The target is a histidine phosphatase family protein from Actinomycetes.

Target sequence: MAGTGRDRRLVLLRHAKSAWPHGVPDHERPLTGKGRRNAKATGRWFAQEGPTPDLVLCSDAVRAQHTWEIVAAALPAQPRVRVEPELYGARADDVLALVRALPTEVRTVVVVGHEPTMSSTTLTLAGKGSVPAALRRVREKYPTTGVAVLRFRGPWSGLERGGTALEVFAVPRA

Starting binder sequence: QYVPIPQHLIRDPRSWPEARRMIQRAMPGSGSDEELDALLAALAARMEELQELGIDDDVEIEGIEFDDDNVRLPIV

Every structure and binding outcome here comes from computation, not measurement.

## Trial 1

Which way does binding move with tyrosine in place of the binder's Gln7, methionine in place of Asp56 and glutamate in place of Asp68?

Sharply downward, by prediction, so the starting design remains the running best. Its Asp68 forms salt bridges with the target's Lys17 and Arg29, Gln7 rests on target Trp20, and Asp56 on target Thr32. The variant cannot be placed reliably, leaving the cause open.

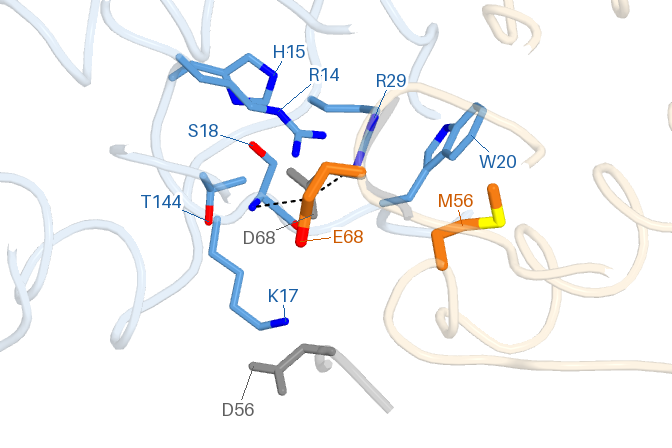
Binder Glu68 and Met56 near target Lys17, Ser18 and Arg29, with old side chains gray, new ones orange and target residues blue. Dashes in these pictures mark polar contacts in a single prediction; the text follows the consensus of the predictions, so the two can differ.

## Trial 2

Is the binder better with glutamate in place of its Leu9, aspartate in place of Glu34 and glutamate in place of Gln51?

No, it is predicted to be far poorer. Positions 9 and 34 make no lasting contact. Position 51 trades a hydrogen bond to the target's Trp20 backbone for packing against Ala19 and Trp20, perhaps uncomfortable for a charge. The binder shifts, and its Asp68 loses the salt bridge to target Arg29.

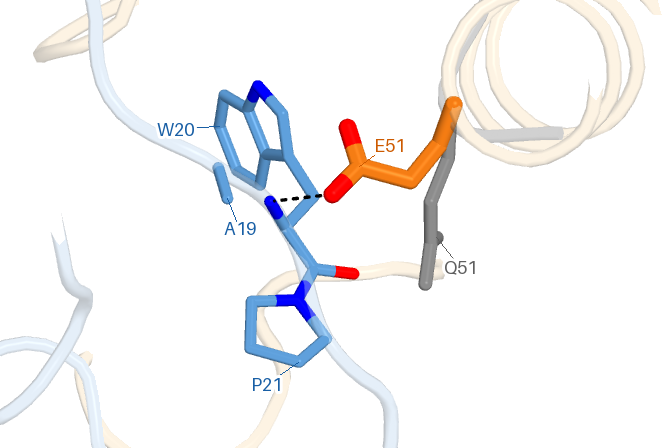
Binder Glu51 near target Ala19 and Trp20, with the old binder laid onto the new pose.

## Trial 3

Could glutamine in place of the binder's Asp68 and tyrosine in place of Asn70 boost binding?

No, predicted binding falls steeply. Neutral Gln68 keeps the backbone hydrogen bonds but gives up the salt bridges to the target's Lys17 and Arg29. Tyr70 lies against target Glu115 instead of hydrogen-bonding to its backbone. These lost polar contacts may be the cost.

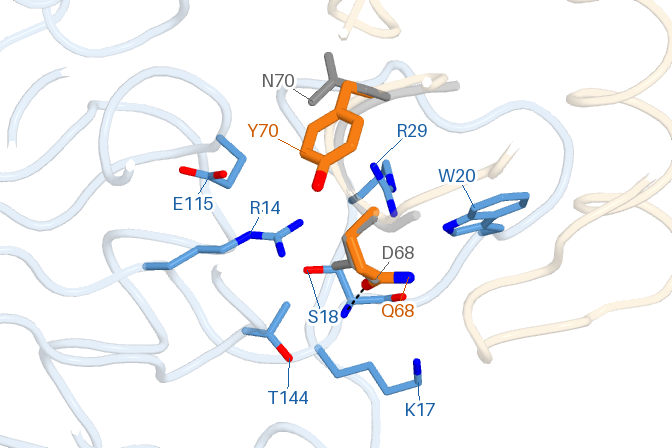
Binder Gln68 and Tyr70 near target Lys17, Arg29 and Glu115.

## Trial 4

Is complex formation favored or disfavored by tyrosine in place of the binder's His8 and threonine in place of Ser32?

Neither: predicted binding is about level, and the changes are dropped. His8 packs against the target's Asp26, whereas Tyr8 only grazes Asp26 and Tyr88. Binder position 32 stays out of contact.

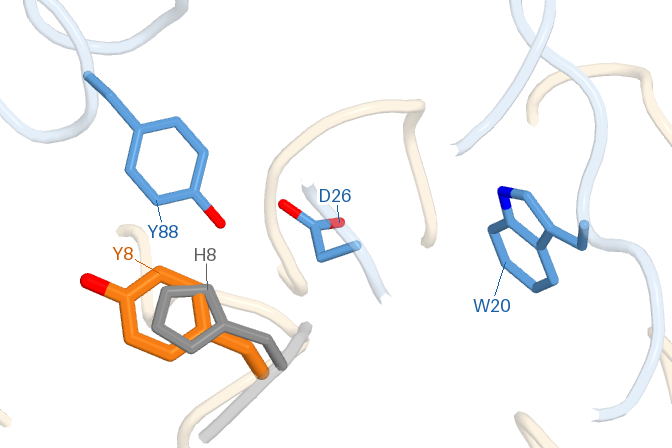
Binder Tyr8 near target Trp20, Asp26 and Tyr88.

## Trial 5

Does the binder become less sticky with asparagine in place of its Asp56 and leucine in place of Asp68?

Yes, it is modelled as less sticky. Asn56 keeps the backbone hydrogen bond to the target's Lys17. Leu68 packs against target Ala19 but cannot supply aspartate's salt bridges or its hydrogen bonds to Ser18, suggesting that this site prefers a polar group.

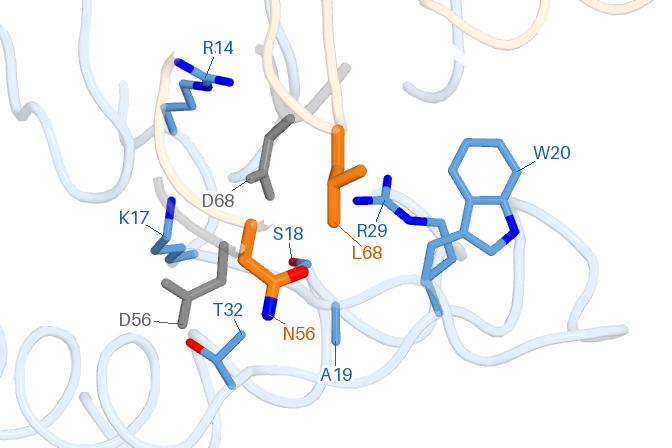
Binder Leu68 and Asn56 near target Lys17, Ala19 and Arg29.

## Trial 6

Do phenylalanine in place of the binder's Pro4, glutamine in place of Asp68 and tyrosine in place of Asn70 weaken binding?

No, predicted binding is stronger, and this becomes the running best. Only Phe4 separates it from trial 3, so that change makes the difference in this setting. Like proline, it sits on the target's Pro116, probably offering a broader nonpolar face. Gln68 now has an extra hydrogen bond to target Arg29, and Tyr70 hydrogen-bonds to target Lys141.

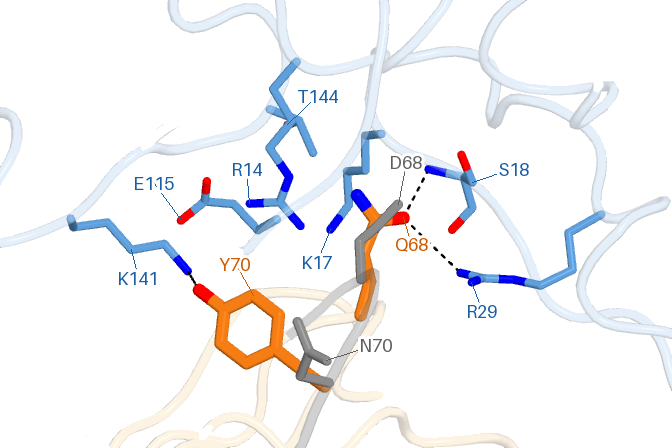
Binder Gln68 and Tyr70 near target Arg29, Glu115 and Lys141.

## Trial 7

In which direction do tyrosine in place of the binder's Glu65 and aspartate in place of Gln68 take binding?

Downward, according to the prediction. Asp68 regains its salt bridges, but Tyr65 merely brushes the target's Lys141, which glutamate pairs with. Binder Asp67 also loses Lys141, and binder Asp69 loses target Arg29. These losses may outweigh the recovery.

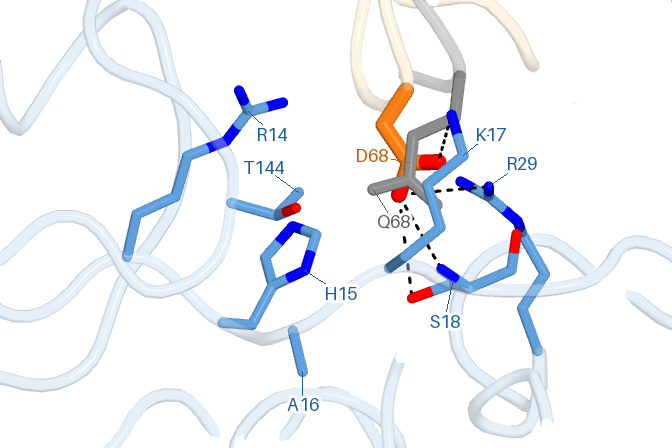
Binder Asp68 near target Lys17, Ser18 and Arg29.

## Trial 8

Do glutamate in place of the binder's Asp57 and aspartate in place of Glu65 make a better binder?

Yes, it is predicted to be better and becomes the running best. Both remain acidic, with Glu57 still paired to the target's Lys34 and Asp65 to Lys141. The contacts do not explain the gain.

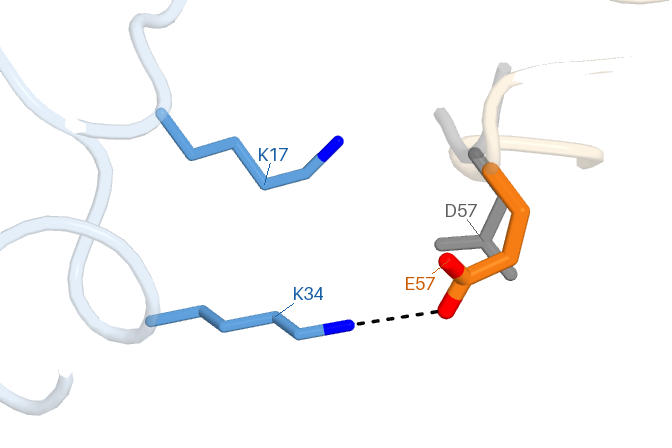
Binder Glu57 near target Lys17 and Lys34.

## Trial 9

Could tyrosine in place of each of the binder's Phe4, Asp65 and Arg72 boost binding?

No, a large drop is expected. The original residues respectively cover the target's Pro116, pair with Lys141 and hydrogen-bond to the Glu140 backbone. With no dependable model of the new complex, no single change can be blamed.

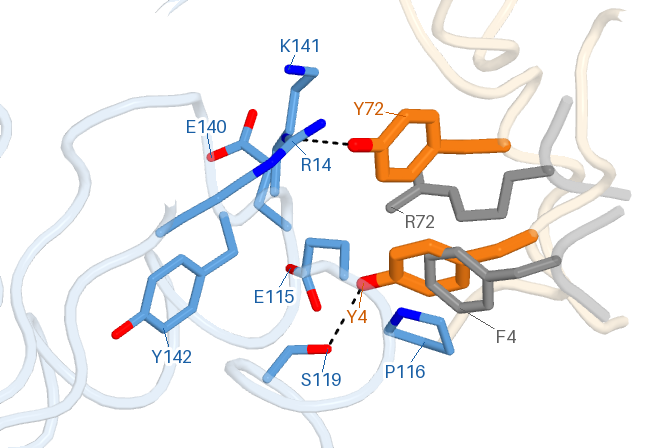
Binder Tyr4 and Tyr72 near target Pro116, Glu140 and Lys141.

## Trial 10

How is complex formation affected by aspartate in place of both the binder's Glu57 and its Arg72?

It is predicted to be strongly disfavored, and no trustworthy pose emerges. Aspartate at 57 pairs with the target's Lys34 in earlier designs, so suspicion falls on position 72. An acid there cannot donate arginine's side-chain hydrogen bonds and might repel target Glu140.

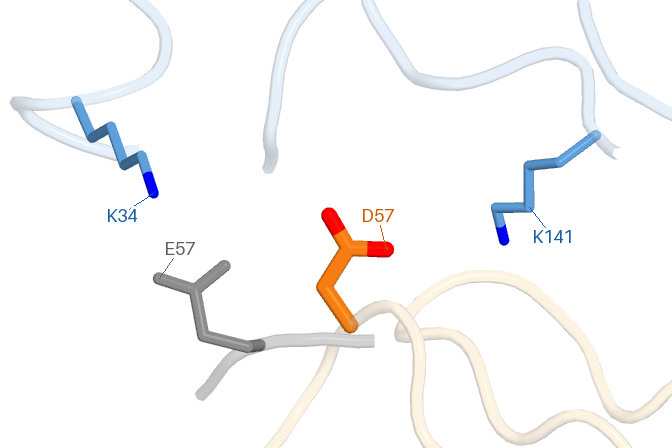
Binder Asp57 with target Lys34 and Lys141, the variant laid onto the earlier design's pose.

## Trial 11

Is the binder less sticky with arginine in place of its Tyr2 and aspartate in place of Gln68?

Yes, less sticky by prediction. Arg2 hydrogen-bonds to the backbone of the target's Arg139, which tyrosine only skims, and Asp68 recovers its salt bridges. However, binder Asp69 again loses target Arg29, and binder Arg72 lets go of target Glu140. New contacts here seem to come at the expense of others.

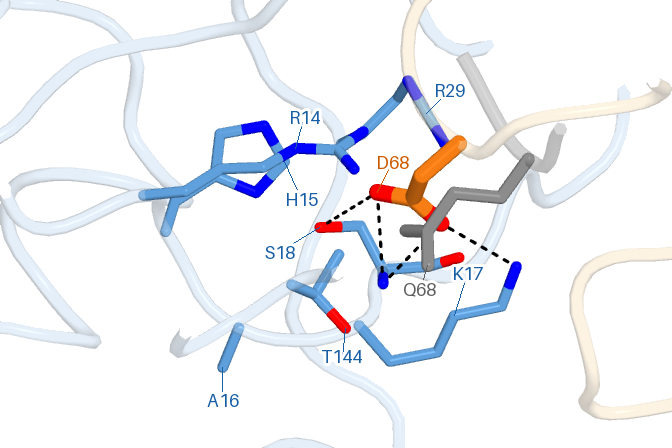
Binder Asp68 near target His15, Lys17 and Arg29.

## Trial 12

Is binding weaker with glutamate in place of both the binder's Asp56 and Asp69, and asparagine in place of Tyr70?

Yes, it is computed to be much weaker. Glu56 keeps its backbone contact, while the longer Glu69 reaches the target's Arg63 and His114 but loses Arg29. Asn70 bonds to the target's Glu115 backbone and gives up Lys141. That lysine now lies close to binder Arg72, a possible repulsion.

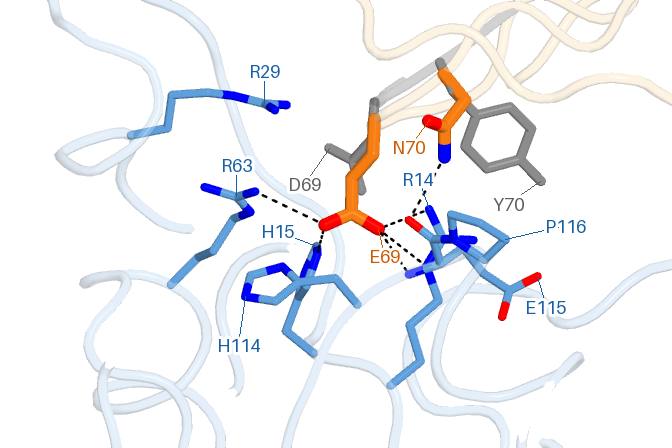
Binder Glu69 and Asn70 near target Arg14, Arg63 and Glu115.

## Trial 13

Which way does binding go with phenylalanine in place of the binder's Gln7 and glutamate in place of both Asp67 and Tyr70?

Far downward, in the prediction. Gln7 contacts the target's Trp20, Asp67 bridges Arg14 and Lys141, and Tyr70 lies on Glu115. Glu70 might repel that glutamate, but the variant's placement is too uncertain to tell.

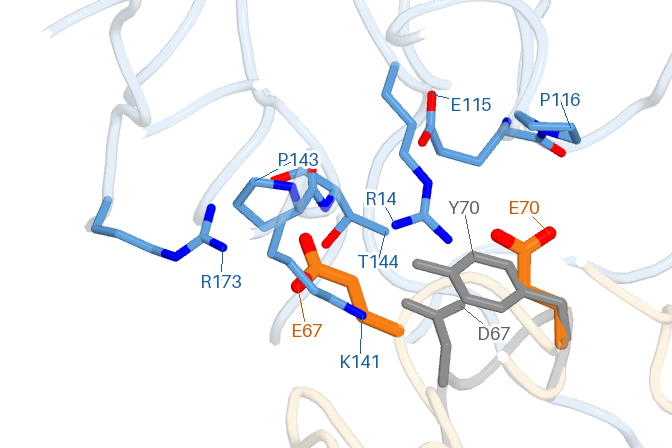
Binder Glu67 and Glu70 near target Arg14, Glu115 and Lys141, the variant laid onto the earlier design's pose.

## Trial 14

Is the binder better with aspartate in place of both its His8 and Ser32, and asparagine in place of Tyr70?

No, it is modelled as much poorer. Position 8 leaves the target's Trp20 and puts a negative charge beside Asp26, while position 32 stays out of contact. Asn70 again gives up target Lys141, and binder Arg72 again nears that lysine. Either meeting of like charges could hurt.

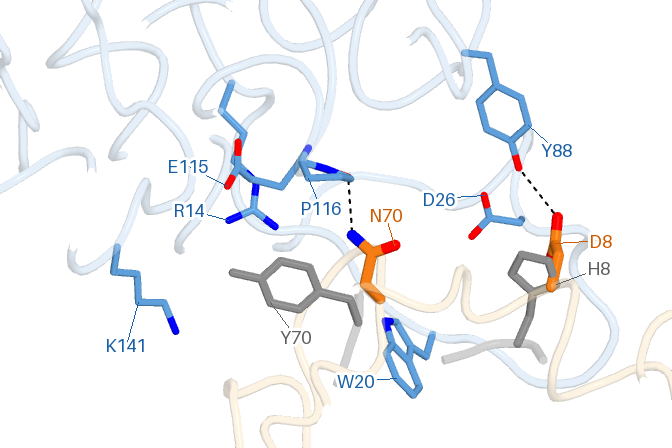
Binder Asp8 and Asn70 near target Asp26, Glu115 and Lys141.

## Trial 15

Could arginine in place of the binder's Gln7 and tryptophan in place of Asp58 boost binding?

No, predicted binding falls sharply. Trp58 still touches the target's Lys141 but cannot form aspartate's salt bridge. Arg7 stays on target Trp20, while binder Arg11 loses that contact. Either loss may matter.

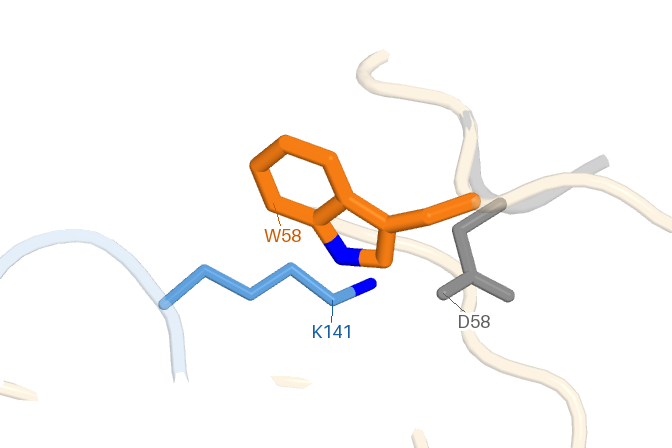
Binder Trp58 beside target Lys141.

## Trial 16

Is complex formation favored by leucine in place of the binder's Phe4, phenylalanine in place of Arg11 and glutamine in place of Asp65?

No, it is predicted to be heavily disfavored. Leu4 and Phe11 still meet the target's Pro116 and Trp20, respectively, but neutral Gln65 forfeits the salt bridge to Lys141. The binder also shifts, taking its Gln7 and His8 off target Trp20, so the cause may be shared.

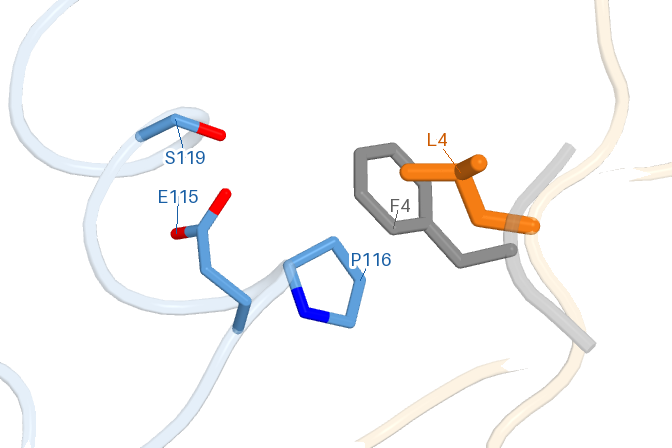
Binder Leu4 near target Glu115, Pro116 and Ser119.

## Trial 17

Does the binder become less sticky with leucine in place of its Val3, phenylalanine in place of Met47 and leucine in place of Gln51?

No, it is predicted to be stickier, and all three changes are kept. None of these positions makes a lasting contact in the running best. Now Phe47 and Leu51, on one helix, pack against the target's Trp20, while Leu3 stays out of contact. Nonpolar cover for the tryptophan ring plausibly helps, though no change is tested alone.

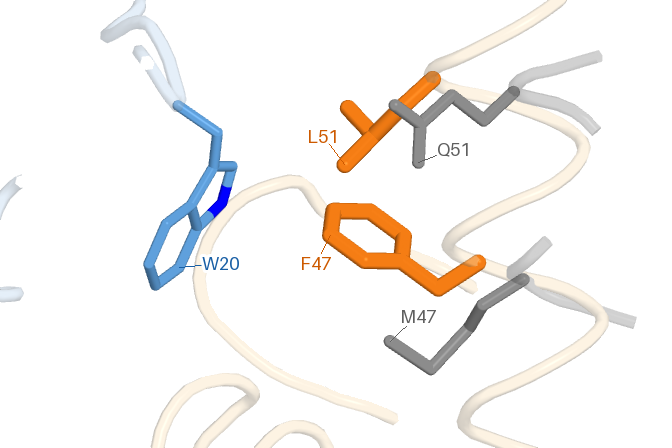
Binder Phe47 and Leu51 beside target Trp20.

## What the predictions favor

The trial 17 design is the best overall, predicted to bind far better than the start, with a confidently modelled interface.

Final binder sequence: QYLFIPQHLIRDPRSWPEARRMIQRAMPGSGSDEELDALLAALAARFEELLELGIDEDVEIEGIDFDQDYVRLPIV

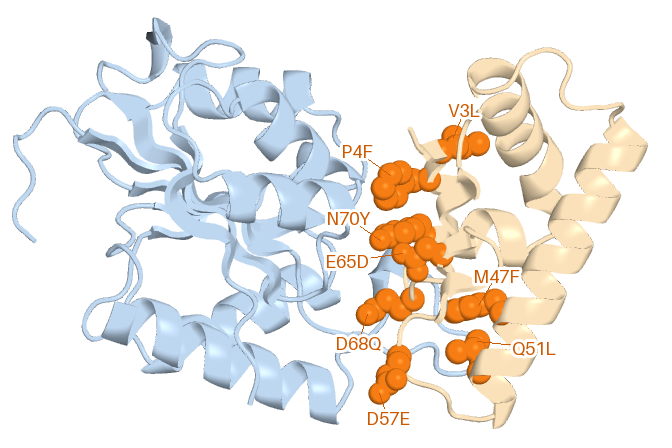
The whole final complex, with the target pale blue, the binder pale orange and side chains that differ from the start as orange spheres.

The predictions favor acidic side chains facing the target's basic residues. Binder Asp58, Asp65 and Asp67 gather around target Lys141, Asp69 meets target Arg14, Arg29 and Arg63, and Asp56 meets target Lys34. With Phe4 present, the favored designs pair polar Gln68, beside target Ser18, with aromatic Tyr70 on target Glu115.

They also favor nonpolar packing: binder Phe4 on the target's Pro116, and binder Phe47 and Leu51 joining Gln7 and Arg11 around the target's Trp20.

Combinations that remove the acid at binder position 58 or 65, replace Tyr70 or Arg72, or put an acid at 8 or 51 all fare worse in prediction. These are best avoided, although none is tested in isolation.